The target is the ribonuclease P protein component from Pseudomonadota.

Target sequence: MHKADEFSSVFVFRKVRLGKYFKLHYKPNGLELSRLGFMVSKKVHKRANQRNYIKRTIREYFRTHQDSWLPIDLIVRAQRHFDQRQLEQVLAELEQLCAKFKELNAAQNSRSANSLLSTLP

Starting nanobody, numbered sequentially along the chain: QLQLVESGGGLVQAGGSLRLSCTASGSIYDAGWFRQGPGKEREFVAYIDDDDGETYYADSVKGRFTISRDNAKNTLYLQMNSLKSEDTAVYYCAARYPVGLDLEPVWGKGTRVTVSS

Here is the predicted structure of the unmutated complex.
């Protein structure tokens, strides 16, 4: 697979949500499970162990919350470093940004229910 | 509400060059150029991200087209070199703009490029 073709498909067609710590690129994938990717550059933090802390925080949030979401392909770009001192704020931001994925799941279920109702007399 | 206005389109001979501009009425995030040829679907041409300024191109234009931006002027550019008749299309710019927590795409009205042989 050509890297440029993959990039153009992902970036051009994905929706984006923006917070202080994160930028989320997402697209419904039509599967049963969501898929996670990250972008945590050295610009965010020079030390690898700090970048790994950021990645682990994102991964744990995804693992424990994705069941309530519409299945999406999600890329999380870190924009700002953080450590345990900001963790409460960081998790609150993730909840706020990811609330959209719950809304999409609820909207999908309502559309399916309305389709069934439209077939009744 | 963000507005995008393209300019710089026109008639050009094959092998020639043309520079398209897209001026935004406000700050934009990531952006790109798309085109729609006669009787064809709109296709991706070039993209520039807002974090690292990385650029991406469709295979059909690699090495010939260059996307760039001037953030001070809120302007996106597409330098098109070694033009071919297949490049004849309406060229659209698109950019993402914040609406609440979403970055929403906004499209320009397009500028026509005709490459004559």
């Amino acid at each position: 697979m050509h890297k440029a073709d993959e990039f153009s498909s992902v970036f051009v067609f994905r929706k984006v949500r923006l917070g202080k710590y994160f930028k989320l690129h997402y697209k419904p994938n039509g599967l049963e499970l969501s898929r996670l990717g990250f972008m945590v550059s050295k610009k965010v933090h020079k030390r690898a162990n700090q970048r790994n802390y950021i990645k682990r925080t994102i991964r744990e949030y995804f693992r424990t919350h994705q069941d309530s979401w519409l299945p999406i392909d999600l890329i999380v770009r870190a924009q700002r470093h953080f450590d345990q001192r900001q963790l409460e704020q960081v998790l609150a931001e993730l909840e706020q940004l990811c609330a959209k994925f719950k809304e999409l799941n609820a909207a999908q279920n309502s559309r399916s229910a309305n389709s069934l109702l439209s077939t009744l007399p | 509400q963000l507005q995008l206005v393209e300019s710089g389109g026109g008639l050009v001979q094959a092998g020639g060059s043309l520079r398209l501009s897209c001026t935004a009425s406000g700050s934009i995030y990531d952006a790109g150029w798309f085109r729609q040829g006669p009787g064809k679907e709109r296709e991706f041409v070039a993209y520039i991200d807002d974090d690292d300024g990385e650029t991406y191109y469709a295979d059909s234009v690699k090495g010939r087209f260059t996307i760039s931006r001037d953030n001070a002027k809120n302007t996106l550019y597409l330098q098109m070199n070694s033009l071919k008749s297949e490049d004849t299309a309406v060229y659209y710019c698109a950019a993402r703009y914040p609406v609440g927590l979403d970055l929403e795409p906004v499209w320009g009205k397009g500028t026509r490029v005709t490459v004559s042989s």

All structures and binding effects here are computed rather than measured, and they may be mistaken.

What happens when the nanobody receives Y47I/L101Y? Its Y47 rests against target F11, while its L101 touches target R17, Q96 and L97 and makes a backbone hydrogen bond with L18. Predicted affinity rises, and this variant becomes the parent, the design on which further edits are made. I47 touches target S8 as well as F11, and Y101 keeps the leucine's contacts except R17. Binder D30 replaces D50 in a salt bridge to target K23, and binder D51 gains a hydrogen bond to target Q79. A smaller residue may suit the helix around F11, or a broad ring the Q96/L97 surface, but the trial cannot separate the two.

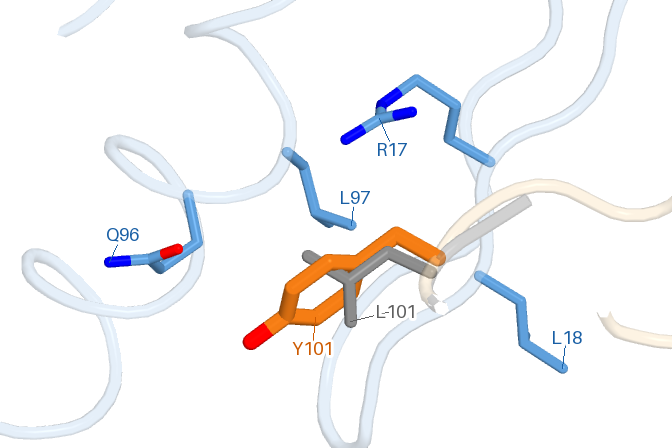
L101Y, with the old side chain in gray, the new one in orange, and target R17, L18, Q96 and L97 in blue. Throughout, dashed lines are the polar contacts of just the one model drawn; only those that persist from model to model count as bonds in the text.

Does I28T matter, given that binder I28 has no lasting contact with the target? Computed binding is about the same, and the parent stays. Threonine finds no partner either, which probably explains the indifference, although binder I47 loses its touch on target S8.

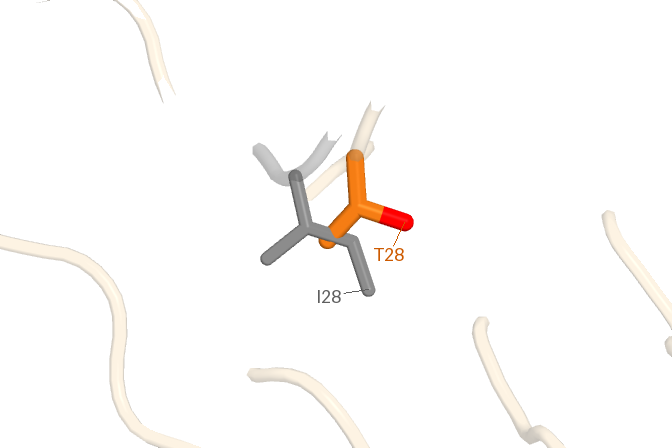
I28T, with no target residue near enough to draw.

How about I47V/P105L, where binder I47 lies against target S8 and F11 and binder P105 has no regular partner? The variant is expected to be a stronger binder, and both edits carry forward. V47 now touches target F7 and F11, and L105 also reaches F11. More nonpolar surface around that phenylalanine is a plausible reason, though neither edit is tested alone.

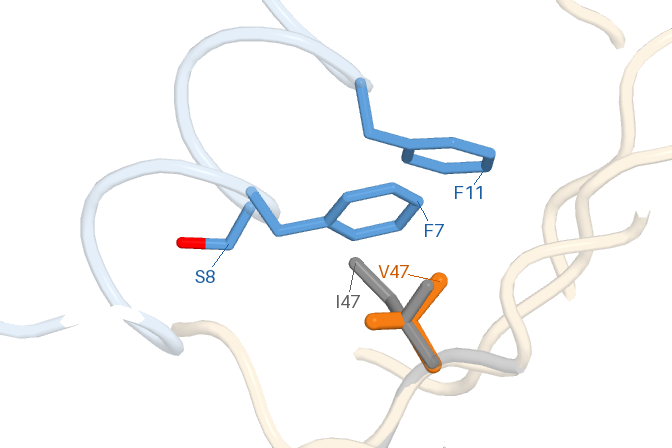
I47V beside target F7, S8 and F11.

What would you expect from D51F/A95W? Binder D51 forms salt bridges with target K23 and R77 and a hydrogen bond with Q79, while binder A95 only grazes target F11. Computed binding goes down, so the parent is kept. F51 lies against target R77 and Q79, and W95 makes no consistent contact. Binder D50 picks up a bridge to target K23, but that may not repay the charge pairing lost at 51. The bulky tryptophan could carry a cost of its own.

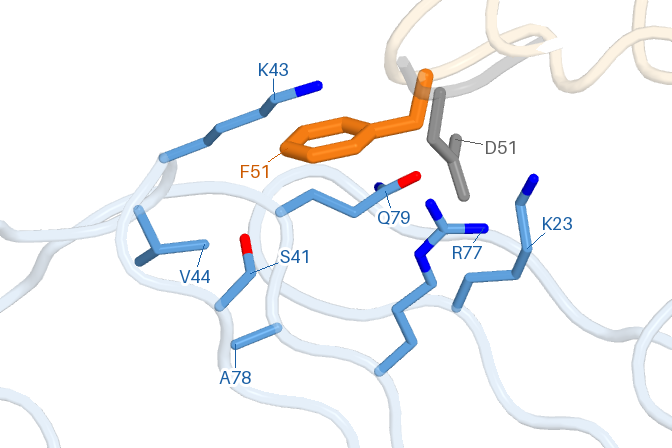
D51F among target residues including K23, K43, R77 and Q79.

Binder A31 just brushes target F11, so what does enlarging it with A31V do? Predicted affinity holds about level, and the edit is set aside. Valine has no steady hold on the target, and binder D49 loses contact with target F7. The added bulk apparently finds nothing useful to cover.

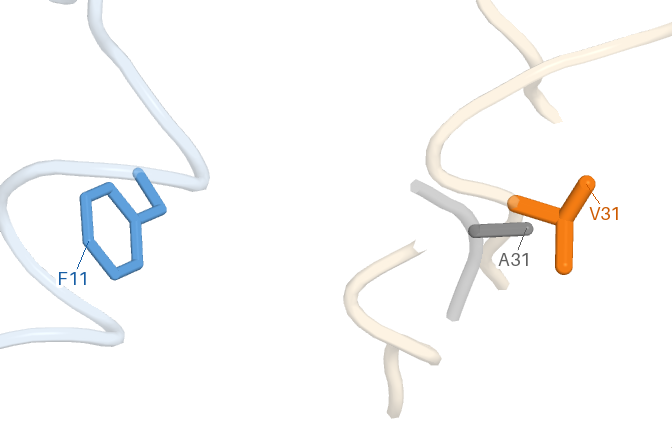
A31V next to target F11.

What follows from L103N? Binder L103 sits against target V16 and L18, and its backbone hydrogen-bonds to that of V16. Predicted affinity falls steeply, and the leucine stays. The variant cannot be placed reliably on the target, so there are no new contacts to read. Asparagine is close to leucine in size but polar, and is probably a poor cover for these nonpolar strand residues.

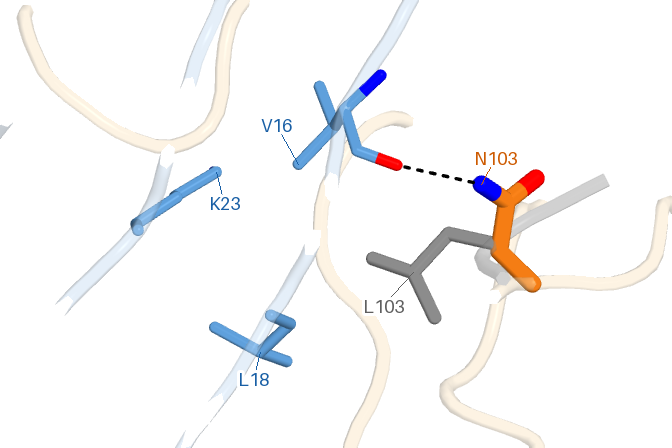
L103N with target V16, L18 and K23.

And P98R, which puts a long, charged side chain where the binder's proline makes no stable contact? Computed binding goes up, giving a new parent. R98 lies against target L18 and hydrogen-bonds to its backbone, while binder E54 gains a salt bridge to target K43. This single edit earns the credit, probably because arginine has the reach to donate a hydrogen bond while its carbon chain meets the leucine.

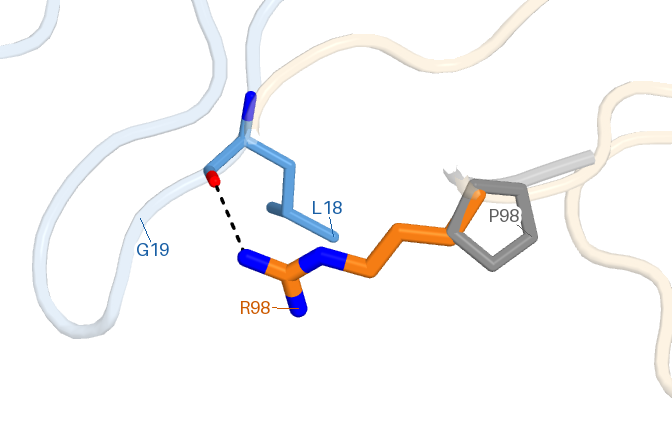
P98R near target L18 and G19.

Where does V47Y/Y101G take us? Binder V47 touches target F7 and F11, and binder Y101 covers target Q96 and L97 while bonding to the L18 backbone. The result is expected to be a much weaker binder and is dropped. Y47 keeps both of valine's partners, and G101 keeps the backbone bond but leaves Q96 and L97 uncovered. Binder D30, D49 and D51 also lose their links to target K23, F7 and Q79, respectively, as binder D50 takes up K23. The missing ring at 101 is a likely cause, though this trial does not isolate it.

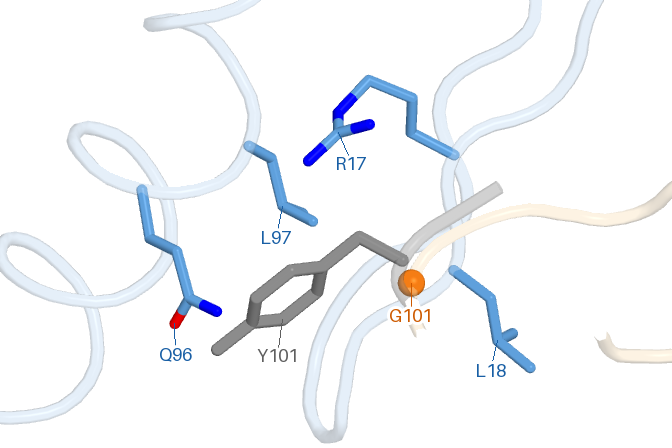
Y101G facing target R17, L18, Q96 and L97.

What of D30E/L103V, which preserves each residue's chemical class? Binder D30 touches target F11 and pairs with K23, and binder L103 lies on target V16 and L18. Computed binding goes down sharply, and the parent stands. No trustworthy bound arrangement emerges to explain why. Length may matter, with glutamate too long or valine too short, and either edit could be responsible.

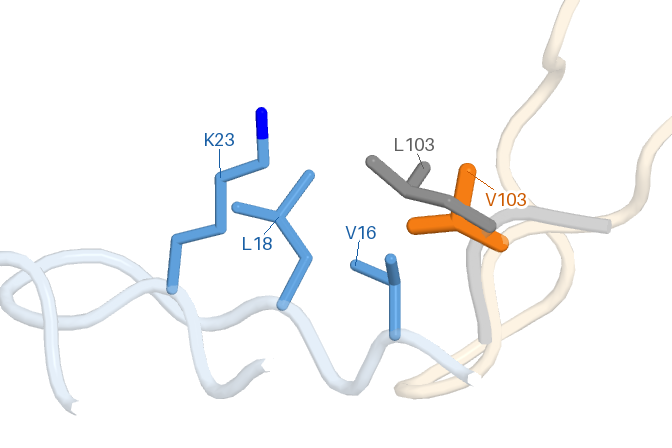
L103V alongside target V16, L18 and K23.

How does A31Y/R98Q fare, when binder A31 skims target F11 and binder R98 both touches target L18 and bonds to its backbone? Predicted affinity falls, and neither edit is kept. Y31 still hardly meets F11, while Q98 retains the hydrogen bond without the packing. Binder E54 loses its bridge to target K43, and binder R96 its packing on target F11. Arginine may offer more at 98 than a hydrogen bond, although the tyrosine could also be disturbing its neighbors.

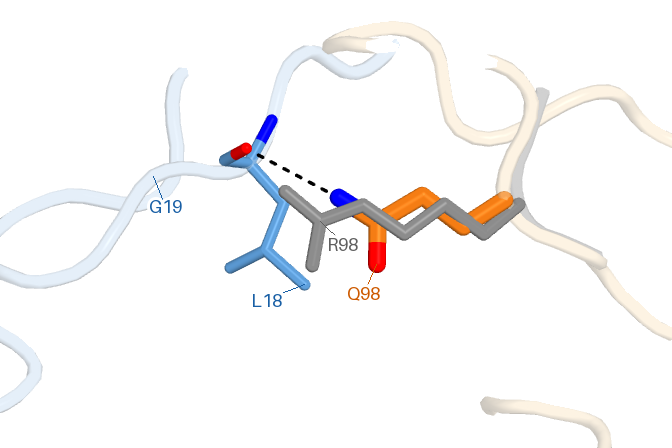
R98Q beside target L18 and G19.

Binder R96 hydrogen-bonds to the backbone of target F11 and R14 and leans on F11 and V16, so what does R96F bring? A large fall in predicted affinity, which leaves the parent in place. F96 touches only V16. Binder D30, F34 and E54 also lose their respective contacts with target F11, V12 and K43. A phenyl ring cannot donate arginine's hydrogen bonds, which probably help seat the surrounding interface.

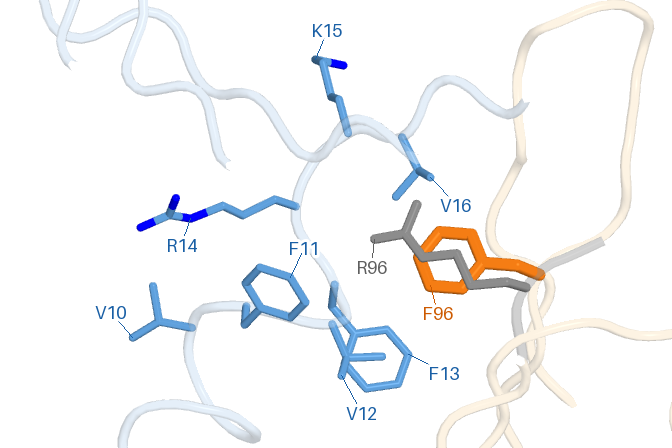
R96F along the target stretch from V10 to V16.

What comes of removing two negative charges with D52N/D102I? In the parent, D52 pairs with target R77, and D102 lies against target R17 in a salt bridge. This design is expected to be a far weaker binder and goes no further. Its placement is too uncertain for contacts to be assigned. The target's arginines plausibly favor acidic partners, but we cannot say which loss matters more.

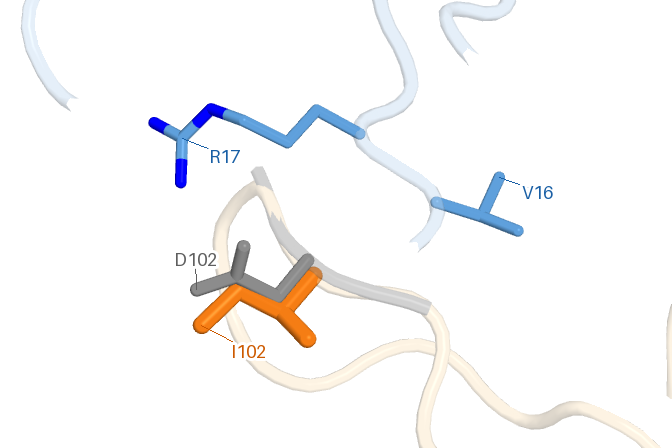
D102I with target V16 and R17.

What is the effect of T55A, at a binder threonine with no persistent target contact? Computed binding hardly moves, and the parent is unchanged. Alanine makes no contact either, suggesting that the threonine's hydroxyl and methyl groups contribute little to this interface.

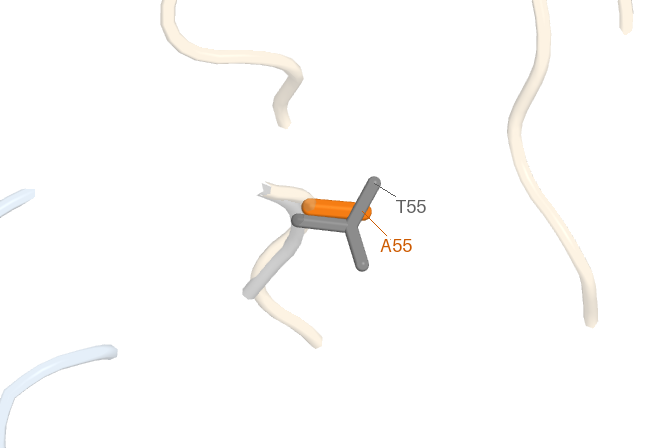
T55A, with no target residue within drawing distance.

Suppose two charged residues give way to more hydrophobic ones, as in D30Y/R96I: what then? Both binder D30 and R96 touch target F11, with D30 also bridging to target K23, and R96 touching target V16 and bonding to the F11 and R14 backbone. Predicted affinity falls a long way, and the pair is discarded. No dependable structure of the complex results. Losing the arginine's hydrogen bonds would fit the R96F result, and losing the aspartate's charge may add to the cost.

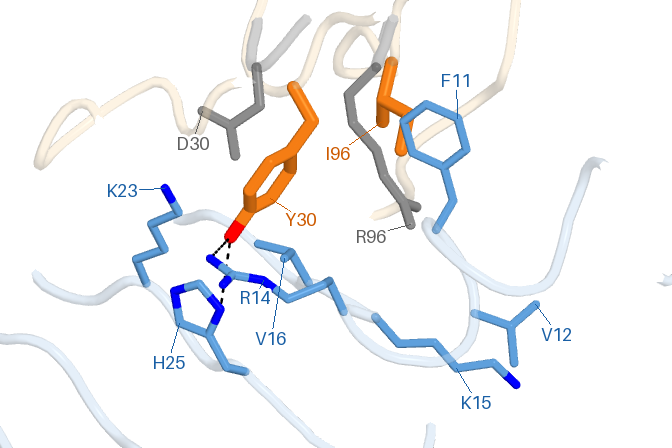
R96I and D30Y amid target residues including F11, R14, V16 and K23.

Which way does A31P/V47Y go, with binder A31 at the fringe of target F11 and binder V47 against target F7 and F11? Predicted affinity is essentially unchanged, so the parent remains. P31 has no regular partner, and Y47 touches only F11. Binder D49, Y56 and R96 lose packing on target F7, A4 and F11, respectively, at no evident cost. Unless the edits offset each other, tyrosine is tolerated at 47, which points toward Y101G as the main liability in V47Y/Y101G.

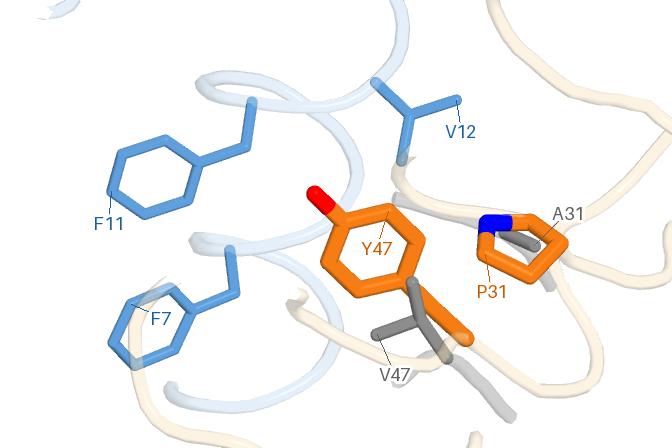
V47Y and A31P near target F7, F11 and V12.

What do the smaller side chains of D51S/R96A do? Binder D51 engages target K23, R77 and Q79, and binder R96 holds the target backbone at F11 and R14. Computed binding goes down a great deal, and the edits are left behind. S51 hydrogen-bonds to K23 and Q79 but cannot form salt bridges, and A96 loses touch with the target. The nanobody shifts: its D49 pairs with target K23, its D30 leaves target F11, and its F34 leaves target F11 and V12. Both edits probably remove anchors, in unknown proportion.

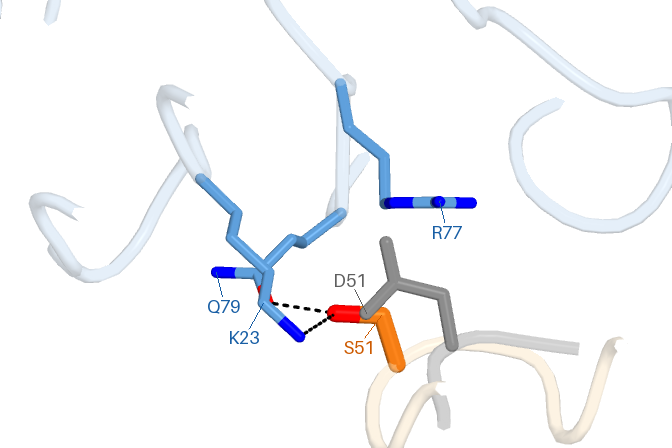
D51S facing target K23, R77 and Q79.

What about A31V/R96K, which keeps the positive charge at 96? Binder A31 scarcely reaches target F11, while binder R96 bonds to the target backbone at F11 and R14 and rests on F11 and V16. The variant is expected to be a weaker binder and is not adopted. V31 has no lasting contact. K96 bonds to the backbone of target V12 and R14 and still touches V16, but no longer F11, and binder Y56 loses target A4. Since A31V alone made little difference in an earlier parent, lysine is the likelier cause. Its amine apparently cannot stand in for arginine's flat guanidinium group.

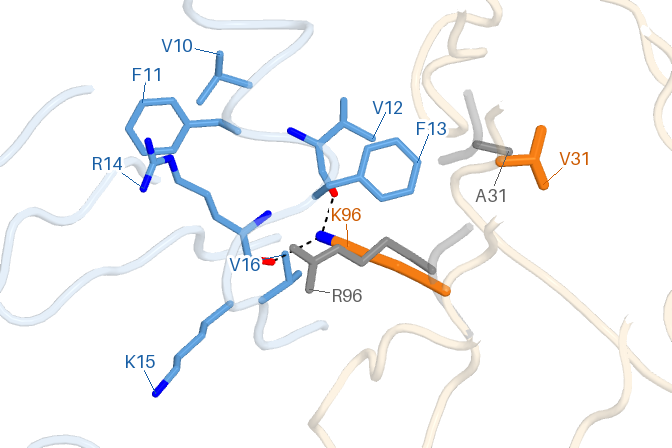
R96K and A31V beside target residues V10 through V16.

The best design overall is the parent that emerges from the P98R trial, carrying Y47V/P98R/L101Y/P105L relative to the start. It is expected to be a much stronger binder than the starting nanobody, with moderate confidence in the modelled interface.

Its sequence: QLQLVESGGGLVQAGGSLRLSCTASGSIYDAGWFRQGPGKEREFVAVIDDDDGETYYADSVKGRFTISRDNAKNTLYLQMNSLKSEDTAVYYCAARYRVGYDLELVWGKGTRVTVSS

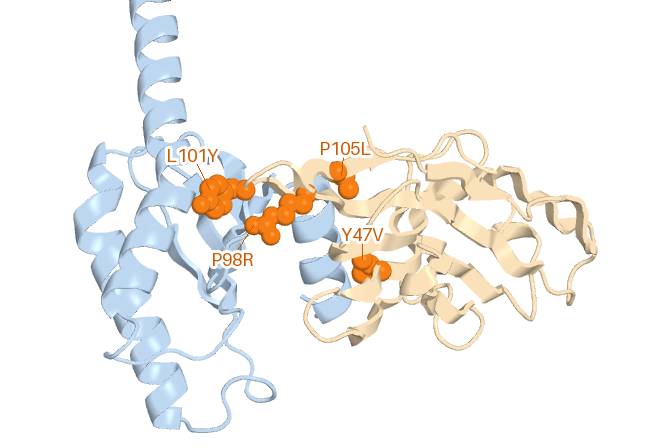
The whole final complex, with the target in pale blue, the binder in pale orange and the side chains that differ from the start as orange spheres.

So what does this target want from a binder? The predictions favor arginine at binder position 96, hydrogen-bonded to the target backbone at F11 and R14, and leucine at 103, against target V16 and L18. They also favor arginine at 98, reaching target L18. Single edits support all three choices.

On the less direct evidence of paired edits, they favor tyrosine at binder 101 over target Q96 and L97, and nonpolar contact with target F11 from binder 47 and 105, with some freedom of size at 47. They also prefer the aspartates at binder 30, 51, 52 and 102, facing target K23, R77 and R17. Binder positions 28, 31 and 55 show no gain from the substitutions tried.

For predicted affinity, the changes to avoid are replacing binder R96, even with lysine, making 103 polar or perhaps shorter, stripping the side chain from 101, and neutralizing the acids that meet the target's basic residues.